An antibody Fv against a helix-turn-helix domain-containing protein

The surface this antibody covers, on a helix-turn-helix domain-containing protein from Eubacteriales, runs from the end of a helix through a loop into a short strand, with other helical residues alongside. It offers exposed backbone, aromatic rings and charges of both signs.

Target sequence: MQPYSDVLSVAEASRFTGYHHNTLTNWCHNGYIRYFEISGGYMIPKSCLLNFLLSPHILDNYRPSKKLVDLAKEFSRQGKSTKKPTAK

Starting Fv: VH: EVQLVESGAEVKKPGSSVKVSCMASGGTFSNFVFSWVRQAPGQGLEWMGGIFPKRGKINYAQKFQGRVTITADASTSTVYMELSSLRSEDTAVYYCARDTEEDRFVNVGTPMGVWGQGTTVTVSS VL: QSALTQPASLSGSPGQSITISCSGSSSGEFFPGYVSWYQQHPGKAPKLIIYDVTNRPSGVSDRLSGSKSGTTASLTISGLQAEDEADYYCSSVAKKNRLVFGGGTKLTVL

Folding the sequences together gives this model.
Amino acid sequence: MQPYSDVLSVAEASRFTGYHHNTLTNWCHNGYIRYFEISGGYMIPKSCLLNFLLSPHILDNYRPSKKLVDLAKEFSRQGKSTKKPTAK
Amino acid sequence: EVQLVESGAEVKKPGSSVKVSCMASGGTFSNFVFSWVRQAPGQGLEWMGGIFPKRGKINYAQKFQGRVTITADASTSTVYMELSSLRSEDTAVYYCARDTEEDRFVNVGTPMGVWGQGTTVTVSS
Amino acid sequence: QSALTQPASLSGSPGQSITISCSGSSSGEFFPGYVSWYQQHPGKAPKLIIYDVTNRPSGVSDRLSGSKSGTTASLTISGLQAEDEADYYCSSVAKKNRLVFGGGTKLTVL
Repeated sequence: MQPYSDVLSVAEASRFTGYHHNTLTNWCHNGYIRYFEISGGYMIPKSCLLNFLLSPHILDNYRPSKKLVDLAKEFSRQGKSTKKPTAK
Repeated sequence: EVQLVESGAEVKKPGSSVKVSCMASGGTFSNFVFSWVRQAPGQGLEWMGGIFPKRGKINYAQKFQGRVTITADASTSTVYMELSSLRSEDTAVYYCARDTEEDRFVNVGTPMGVWGQGTTVTVSS
Repeated sequence: QSALTQPASLSGSPGQSITISCSGSSSGEFFPGYVSWYQQHPGKAPKLIIYDVTNRPSGVSDRLSGSKSGTTASLTISGLQAEDEADYYCSSVAKKNRLVFGGGTKLTVL
């Protein structure tokens, strides 16, 4: 998990989480995961992605791996939740 | 200091349209999401829609889809809301509001940190 | 149409703490995320007091705090003062990237 930056492309988020890129894109377009555009690509803050993984809908319906859930919980305890990213 | 200044009060007949303006100062206009929120007398807040000028994104609440049009003019730093086919239940105070943060997300459903003073629109015969 | 439920009214005495709840729908694919709170005094525009569940904008008292558990967000006001008497609204992002407000809570300070 450490080779990824604090902001992930959809492809990186797909590799990081194991979810298909269409699933991630759909979650973004519905407003469940915050994202932004750079050079025509979509970028997802890691904090937004990990915070979403702890939602009841994800835990109950998509059953992420225990390792991924444990990582999201650990990240959330460190206070790196959904705080807004820097604009640069 | 950031300010949103709305156009003055309006009295309209049923079936007509109203266009409220909201002029923004402070910051780079196109980099913020702007929203329109209304409040009928004695009622709660109701989100009507939002616009992100830099990204060309617009979204409307389902209730107002087809009757509301939100536009922005970066040259005058002004956001507009036009509501058509007015009915008496459209009598309300109409607020414009702006996102707290500059250009971080494509989403238009953002926190509203800056508010206009409100524009009273009265729809009566 | 609001998926966010708030108590219609609450009251407290000066110096007490109170908590206002904002509960989202648990139906299926819907998840109301990114909760914000607004304070509105009579005749005034709303004021953002909490965004993204826990963050206070500059100039908002640290007596106001937010939290979330499951599909319920909470606004806690400690050390109640007369100026805290107002209407309080939560908001969240709803499906299709729309925003929705809760019905509002009238807080009375006795």

Numbering is sequential along each chain. All structures and changes in binding described here are predictions, not measurements.

At the start, heavy-chain CDR-H3 lies along target Arg34 to Glu37. Light-chain CDR-L3 meets target Asn30 and Gly31, CDR-L1 covers target Tyr32, and CDR-L2 forms a salt bridge with target Arg34. Each variant is built on the running best, initially the starting Fv, and its swaps carry forward only if predicted binding improves.

1. Light-chain K95P leaves predicted binding essentially unchanged. In CDR-L3, lysine grazes target Asn30 and Tyr32, whereas proline rests against the tyrosine. Heavy-chain Arg55 gains a salt bridge with target Glu37, while light-chain Tyr34 loses its hydrogen bond to the target Tyr32 backbone. These shifts may offset one another.

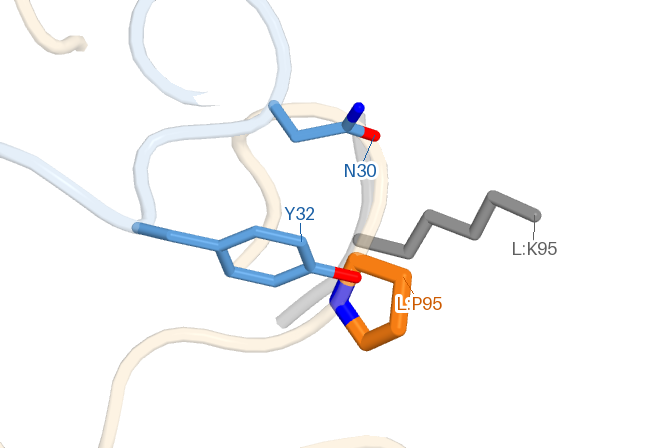
Light-chain K95P beside target Asn30 and Tyr32, with the old side chain gray, the new one orange and target residues blue. In every panel, a dashed line is a polar contact in that particular model; a bond that most other predictions lack is treated as absent in the text.

2. Heavy-chain F105L + light-chain S26G underperforms in silico. Heavy-chain Phe105, in CDR-H3, nestles among target Arg34, Tyr35, Phe36, Pro45 and Pro85; light-chain Ser26, in CDR-L1, has no lasting contact. The variant cannot be placed reliably. Leucine may fill that space less well than a flat ring, although the glycine could also contribute.

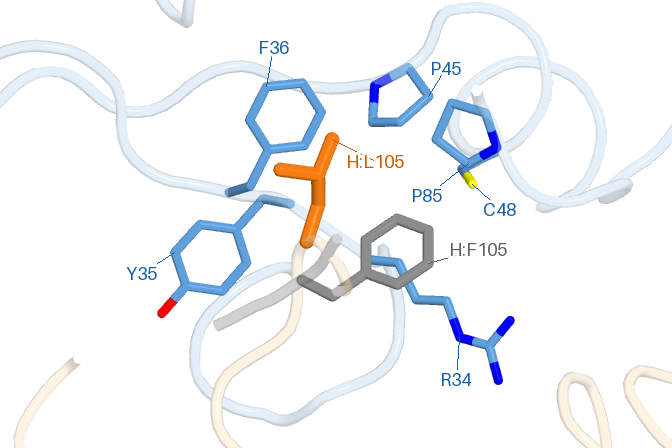
Heavy-chain F105L, overlaid on the earlier pose, with target Arg34, Tyr35, Phe36 and Pro45.

3. With heavy-chain D103N + R104S, predicted affinity stays about level. CDR-H3 position 103 makes no consistent contact either way. At 104, arginine's packing against target Ala87 gives way to serine's glancing contact with target Phe36, Lys84 and Pro85. Neither binder charge seems essential when both go together.

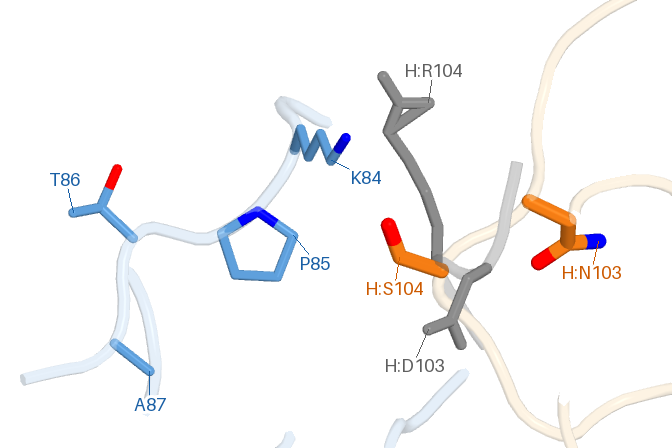
Heavy-chain D103N + R104S near target Lys84, Pro85, Thr86 and Ala87.

4. Heavy-chain T110M + light-chain G33N improves predicted binding and becomes the running best. Neither original residue engages the target steadily. Now the CDR-H3 methionine lies against target Arg34, and the CDR-L1 asparagine brushes target Asn51 and Phe52, though light-chain Tyr34 loses its bond to the target Tyr32 backbone. Long, flexible methionine plausibly suits arginine's hydrocarbon stem, but either swap could be responsible.

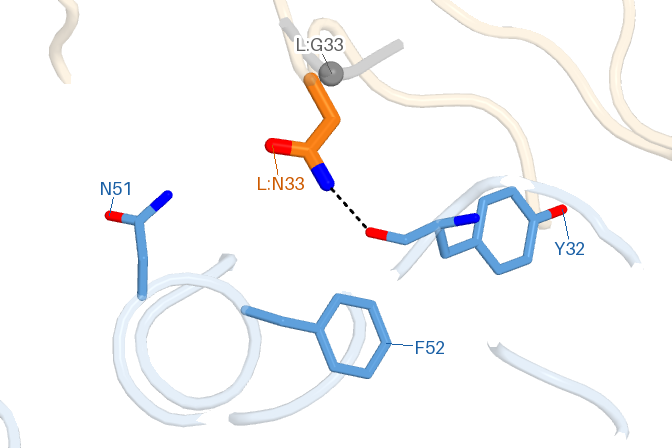
Light-chain G33N with target Tyr32, Asn51 and Phe52.

5. For heavy-chain R104L + light-chain V93S, predicted affinity decreases. Beforehand, the CDR-H3 arginine only skims target Tyr35, Phe36 and Lys84, while the CDR-L3 valine sits against target Gly31. No dependable model shows the new contacts. Glycine leaves its backbone open to close packing, and small, polar serine may cover it poorly, but the leucine's effect cannot be separated.

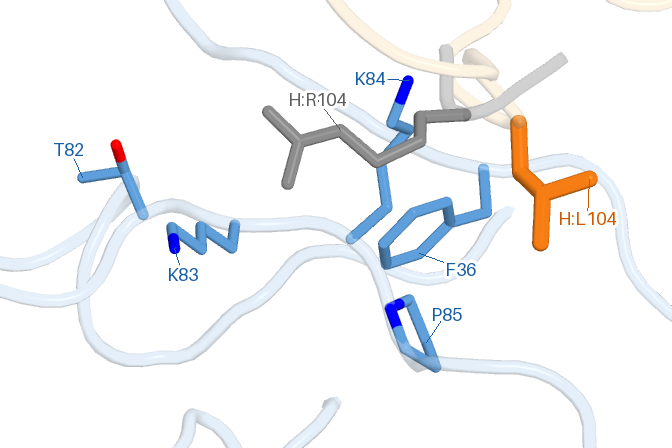
Heavy-chain R104L near target Phe36, Lys84 and Pro85.

6. Heavy-chain N107D + light-chain A94L sharply reduces predicted binding. The CDR-H3 asparagine presses on target Arg34 and Tyr35 and hydrogen-bonds to the latter's backbone; the CDR-L3 alanine just reaches target Asn30 and Tyr32. The variant's placement is uncertain. Aspartate lacks asparagine's side-chain hydrogen-bond donor, which may matter more than any attraction to the nearby arginine, and leucine could add crowding.

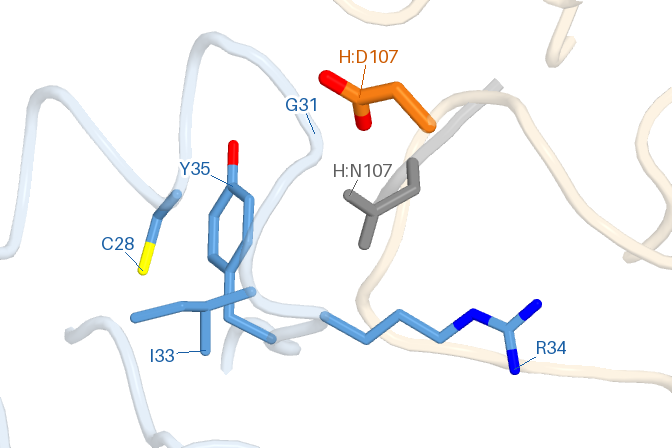
Heavy-chain N107D, overlaid on the earlier pose, with target Gly31, Ile33, Arg34 and Tyr35.

7. Light-chain K95I underperforms the running best in silico. Isoleucine grazes target Asn30 and Tyr32 just as lysine does, so the contacts do not explain the result. Lost charge alone is an unlikely reason, since proline is tolerated here in variant 1.

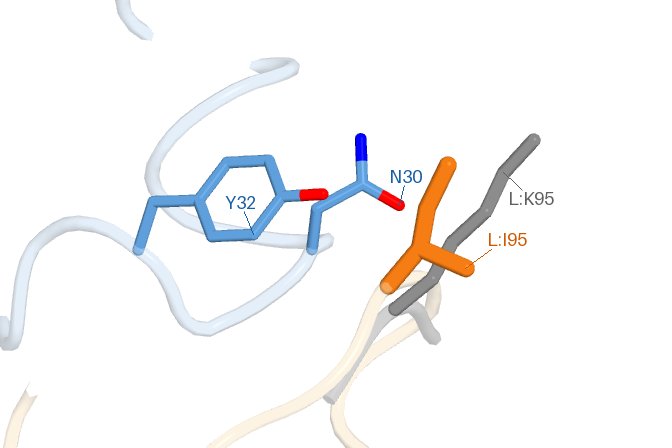
Light-chain K95I beside target Asn30 and Tyr32.

8. With light-chain N33T + Y34W + K95M, predicted binding is reduced. In CDR-L1, threonine keeps only a faint contact with target Asn51, and tryptophan lies against target Arg34 and Cys48 without tyrosine's hydrogen bond to the Arg34 backbone. The CDR-L3 methionine settles on target Tyr32 as light-chain Phe31 leaves it. Target Lys84 gains a salt bridge with heavy-chain Asp103 but also nears the like-charged heavy-chain Arg55. The added contacts apparently fail to repay the disruption.

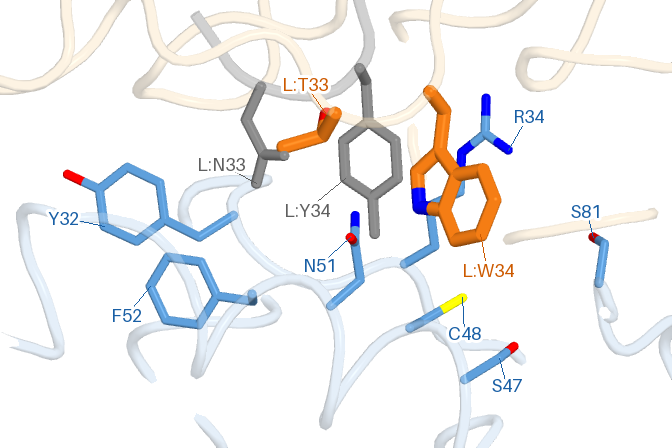
Light-chain N33T + Y34W with target Tyr32, Arg34, Cys48 and Asn51.

9. Heavy-chain D103G + R104K + F105L decreases predicted affinity. Along this CDR-H3 stretch, glycine gives up a marginal contact with target Lys84, lysine leans on target Phe36, and leucine keeps target Arg34 and Tyr35 but trades Pro45 for Phe36. Heavy-chain Val106 loses its own Phe36 contact. Both variants containing F105L fall behind, suggesting a preference for the ring, though neither isolates it.

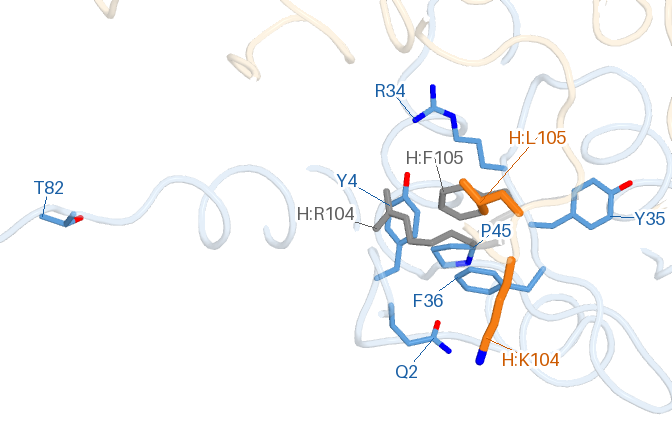
Heavy-chain R104K + F105L with target Arg34, Tyr35, Phe36 and Pro45.

10. Heavy-chain F105S + light-chain N97S underperforms by a wide margin in silico. The phenylalanine covers target Arg34, Tyr35 and Pro45, while the CDR-L3 asparagine touches target Gly31 and pairs backbone to backbone with target Asn30. No trustworthy arrangement emerges for the variant. Serine could retain a backbone bond, so lost side-chain packing is the likelier cause.

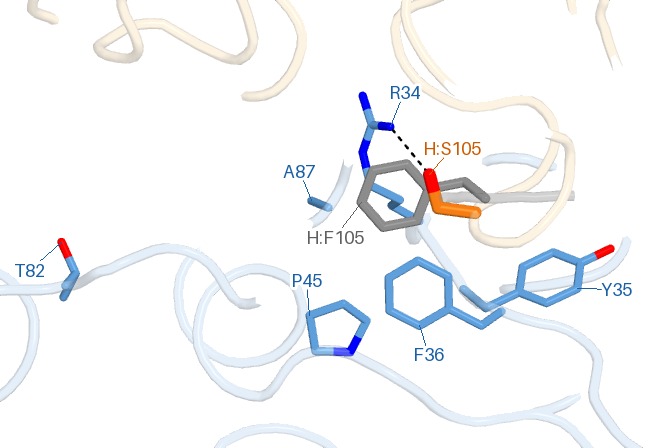
Heavy-chain F105S with target Arg34, Tyr35, Phe36 and Pro45.

11. For heavy-chain R55F + light-chain D52F + light-chain K96P, predicted affinity decreases steeply. The CDR-H2 arginine and CDR-L2 aspartate form salt bridges with target Glu37 and Arg34, respectively, and the CDR-L3 lysine's backbone hydrogen-bonds to target Asn30. The new complex is too uncertain to interpret, but phenylalanine can replace neither charge, and proline restricts the backbone and removes its NH. Any of these could contribute.

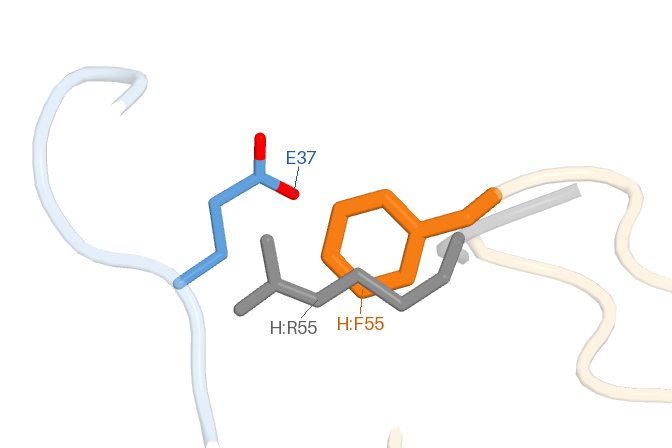
Heavy-chain R55F, overlaid on the earlier pose, with target Glu37.

12. Heavy-chain V108F increases predicted affinity and joins the running best. Neither residue at this CDR-H3 position holds a target contact, so the effect is probably indirect, perhaps through loop shape. Neighbouring heavy-chain Asn107 gains hydrogen bonds to the backbone of target Gly31 and Ile33, and heavy-chain Lys57 gains a salt bridge with target Glu37. In exchange, heavy-chain Val106 leaves target Phe36, and light-chain Tyr34 loses its bond to the target Arg34 backbone.

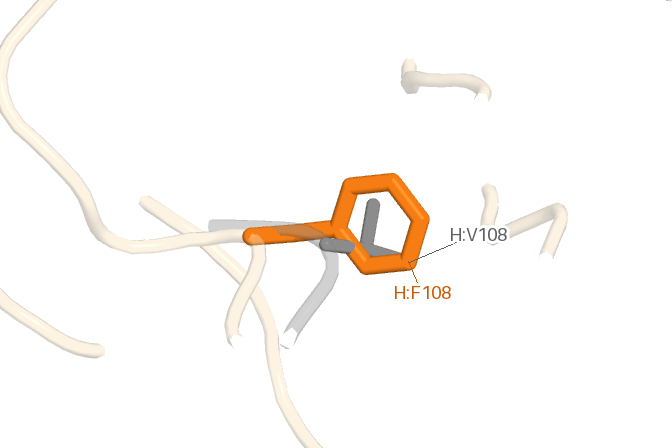
Heavy-chain V108F, with no target residue close enough to draw.

13. Heavy-chain G109A + light-chain K96G outperforms the running best in silico and replaces it. The CDR-H3 alanine just reaches target Arg34, where glycine had no steady contact. Light-chain position 96 keeps its backbone hydrogen bond to target Asn30, which needs no side chain, and light-chain Glu29 gains packing against target Tyr32. Alanine may steady one loop while glycine relaxes the other; their shares are unknown.

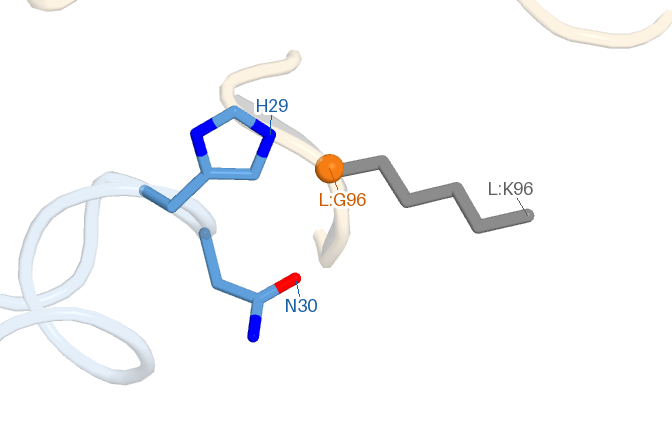
Light-chain K96G beside target His29 and Asn30.

14. With light-chain E29G + T54S, predicted binding is about unchanged. The CDR-L1 glutamate hydrogen-bonds to target Tyr32 and lies against both it and target His57; glycine merely brushes the tyrosine. CDR-L2 position 54 has no regular contact either way. New contacts may compensate: heavy-chain Phe105 with target Pro85, and light-chain Ser26 with target His57.

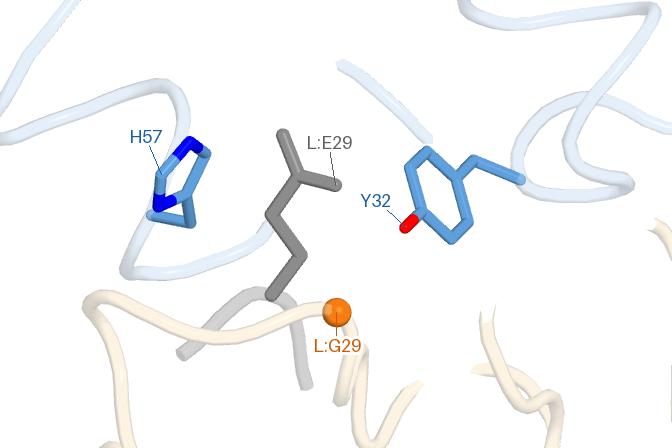
Light-chain E29G with target Tyr32 and His57.

15. Heavy-chain T100P + heavy-chain D103N + light-chain G28D improves predicted binding, and all three swaps are kept. The two CDR-H3 positions lack stable target contacts before and after, and CDR-L1 position 28 loses a faint one with target His57. Light-chain Tyr34 also releases target Tyr32. The contacts offer no explanation, though proline might stiffen CDR-H3 usefully.

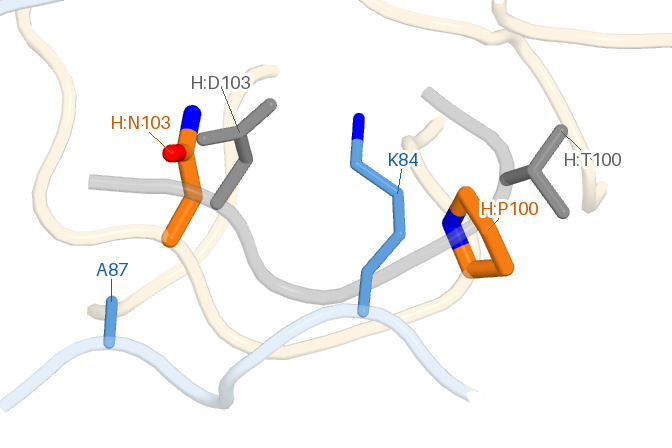
Heavy-chain T100P + D103N with target Lys84 and Ala87.

Variant 15 is the overall best, with predicted binding greatly improved over the start. It carries heavy-chain T100P + D103N + V108F + G109A + T110M and light-chain G28D + G33N + K96G.

Final Fv: VH: EVQLVESGAEVKKPGSSVKVSCMASGGTFSNFVFSWVRQAPGQGLEWMGGIFPKRGKINYAQKFQGRVTITADASTSTVYMELSSLRSEDTAVYYCARDPEENRFVNFAMPMGVWGQGTTVTVSS VL: QSALTQPASLSGSPGQSITISCSGSSSDEFFPNYVSWYQQHPGKAPKLIIYDVTNRPSGVSDRLSGSKSGTTASLTISGLQAEDEADYYCSSVAKGNRLVFGGGTKLTVL

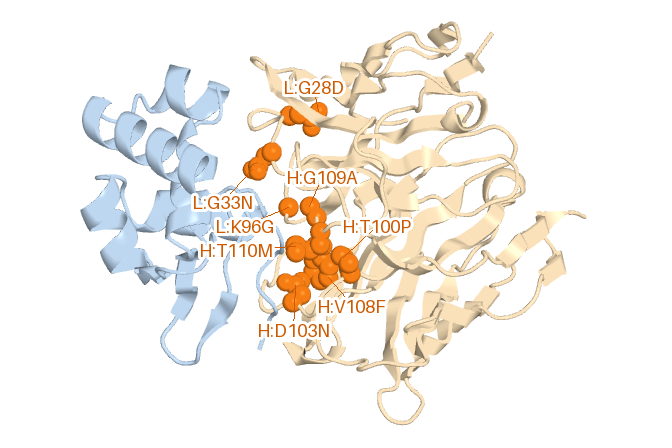
The final complex, with the target pale blue, the binder pale orange and side chains that differ from the start as orange spheres.

The predictions favor a binder that follows the target backbone from Asn30 to Tyr35. In the final model, heavy-chain Val106 pairs with target Tyr35, and heavy-chain Asn107, a neutral amide, bonds to the backbone of target Gly31, Ile33 and Tyr35. Light-chain Asn33 bonds to the target Tyr32 backbone, while the backbones of light-chain Gly96 and Asn97 hold target Asn30.

They also favor surrounding target Arg34 with aromatic rings at heavy-chain 105 and light-chain 34, a flexible nonpolar side chain at heavy-chain 110 and an acid at light-chain 52. Target Glu37 takes a basic partner, finally heavy-chain Lys57. Light-chain Val93 covers target Gly31, and light-chain Phe30, never swapped, fits among target Trp27, Tyr32, Phe52, His57 and Ile58. Just outside the interface, phenylalanine is preferred to valine at heavy-chain 108.

The predictions disfavor isoleucine at light-chain 95. With less certainty, because these swaps come in combinations, they argue against shrinking heavy-chain Phe105, charging heavy-chain Asn107, making light-chain Val93 polar or replacing salt-bridge partners with hydrophobic rings.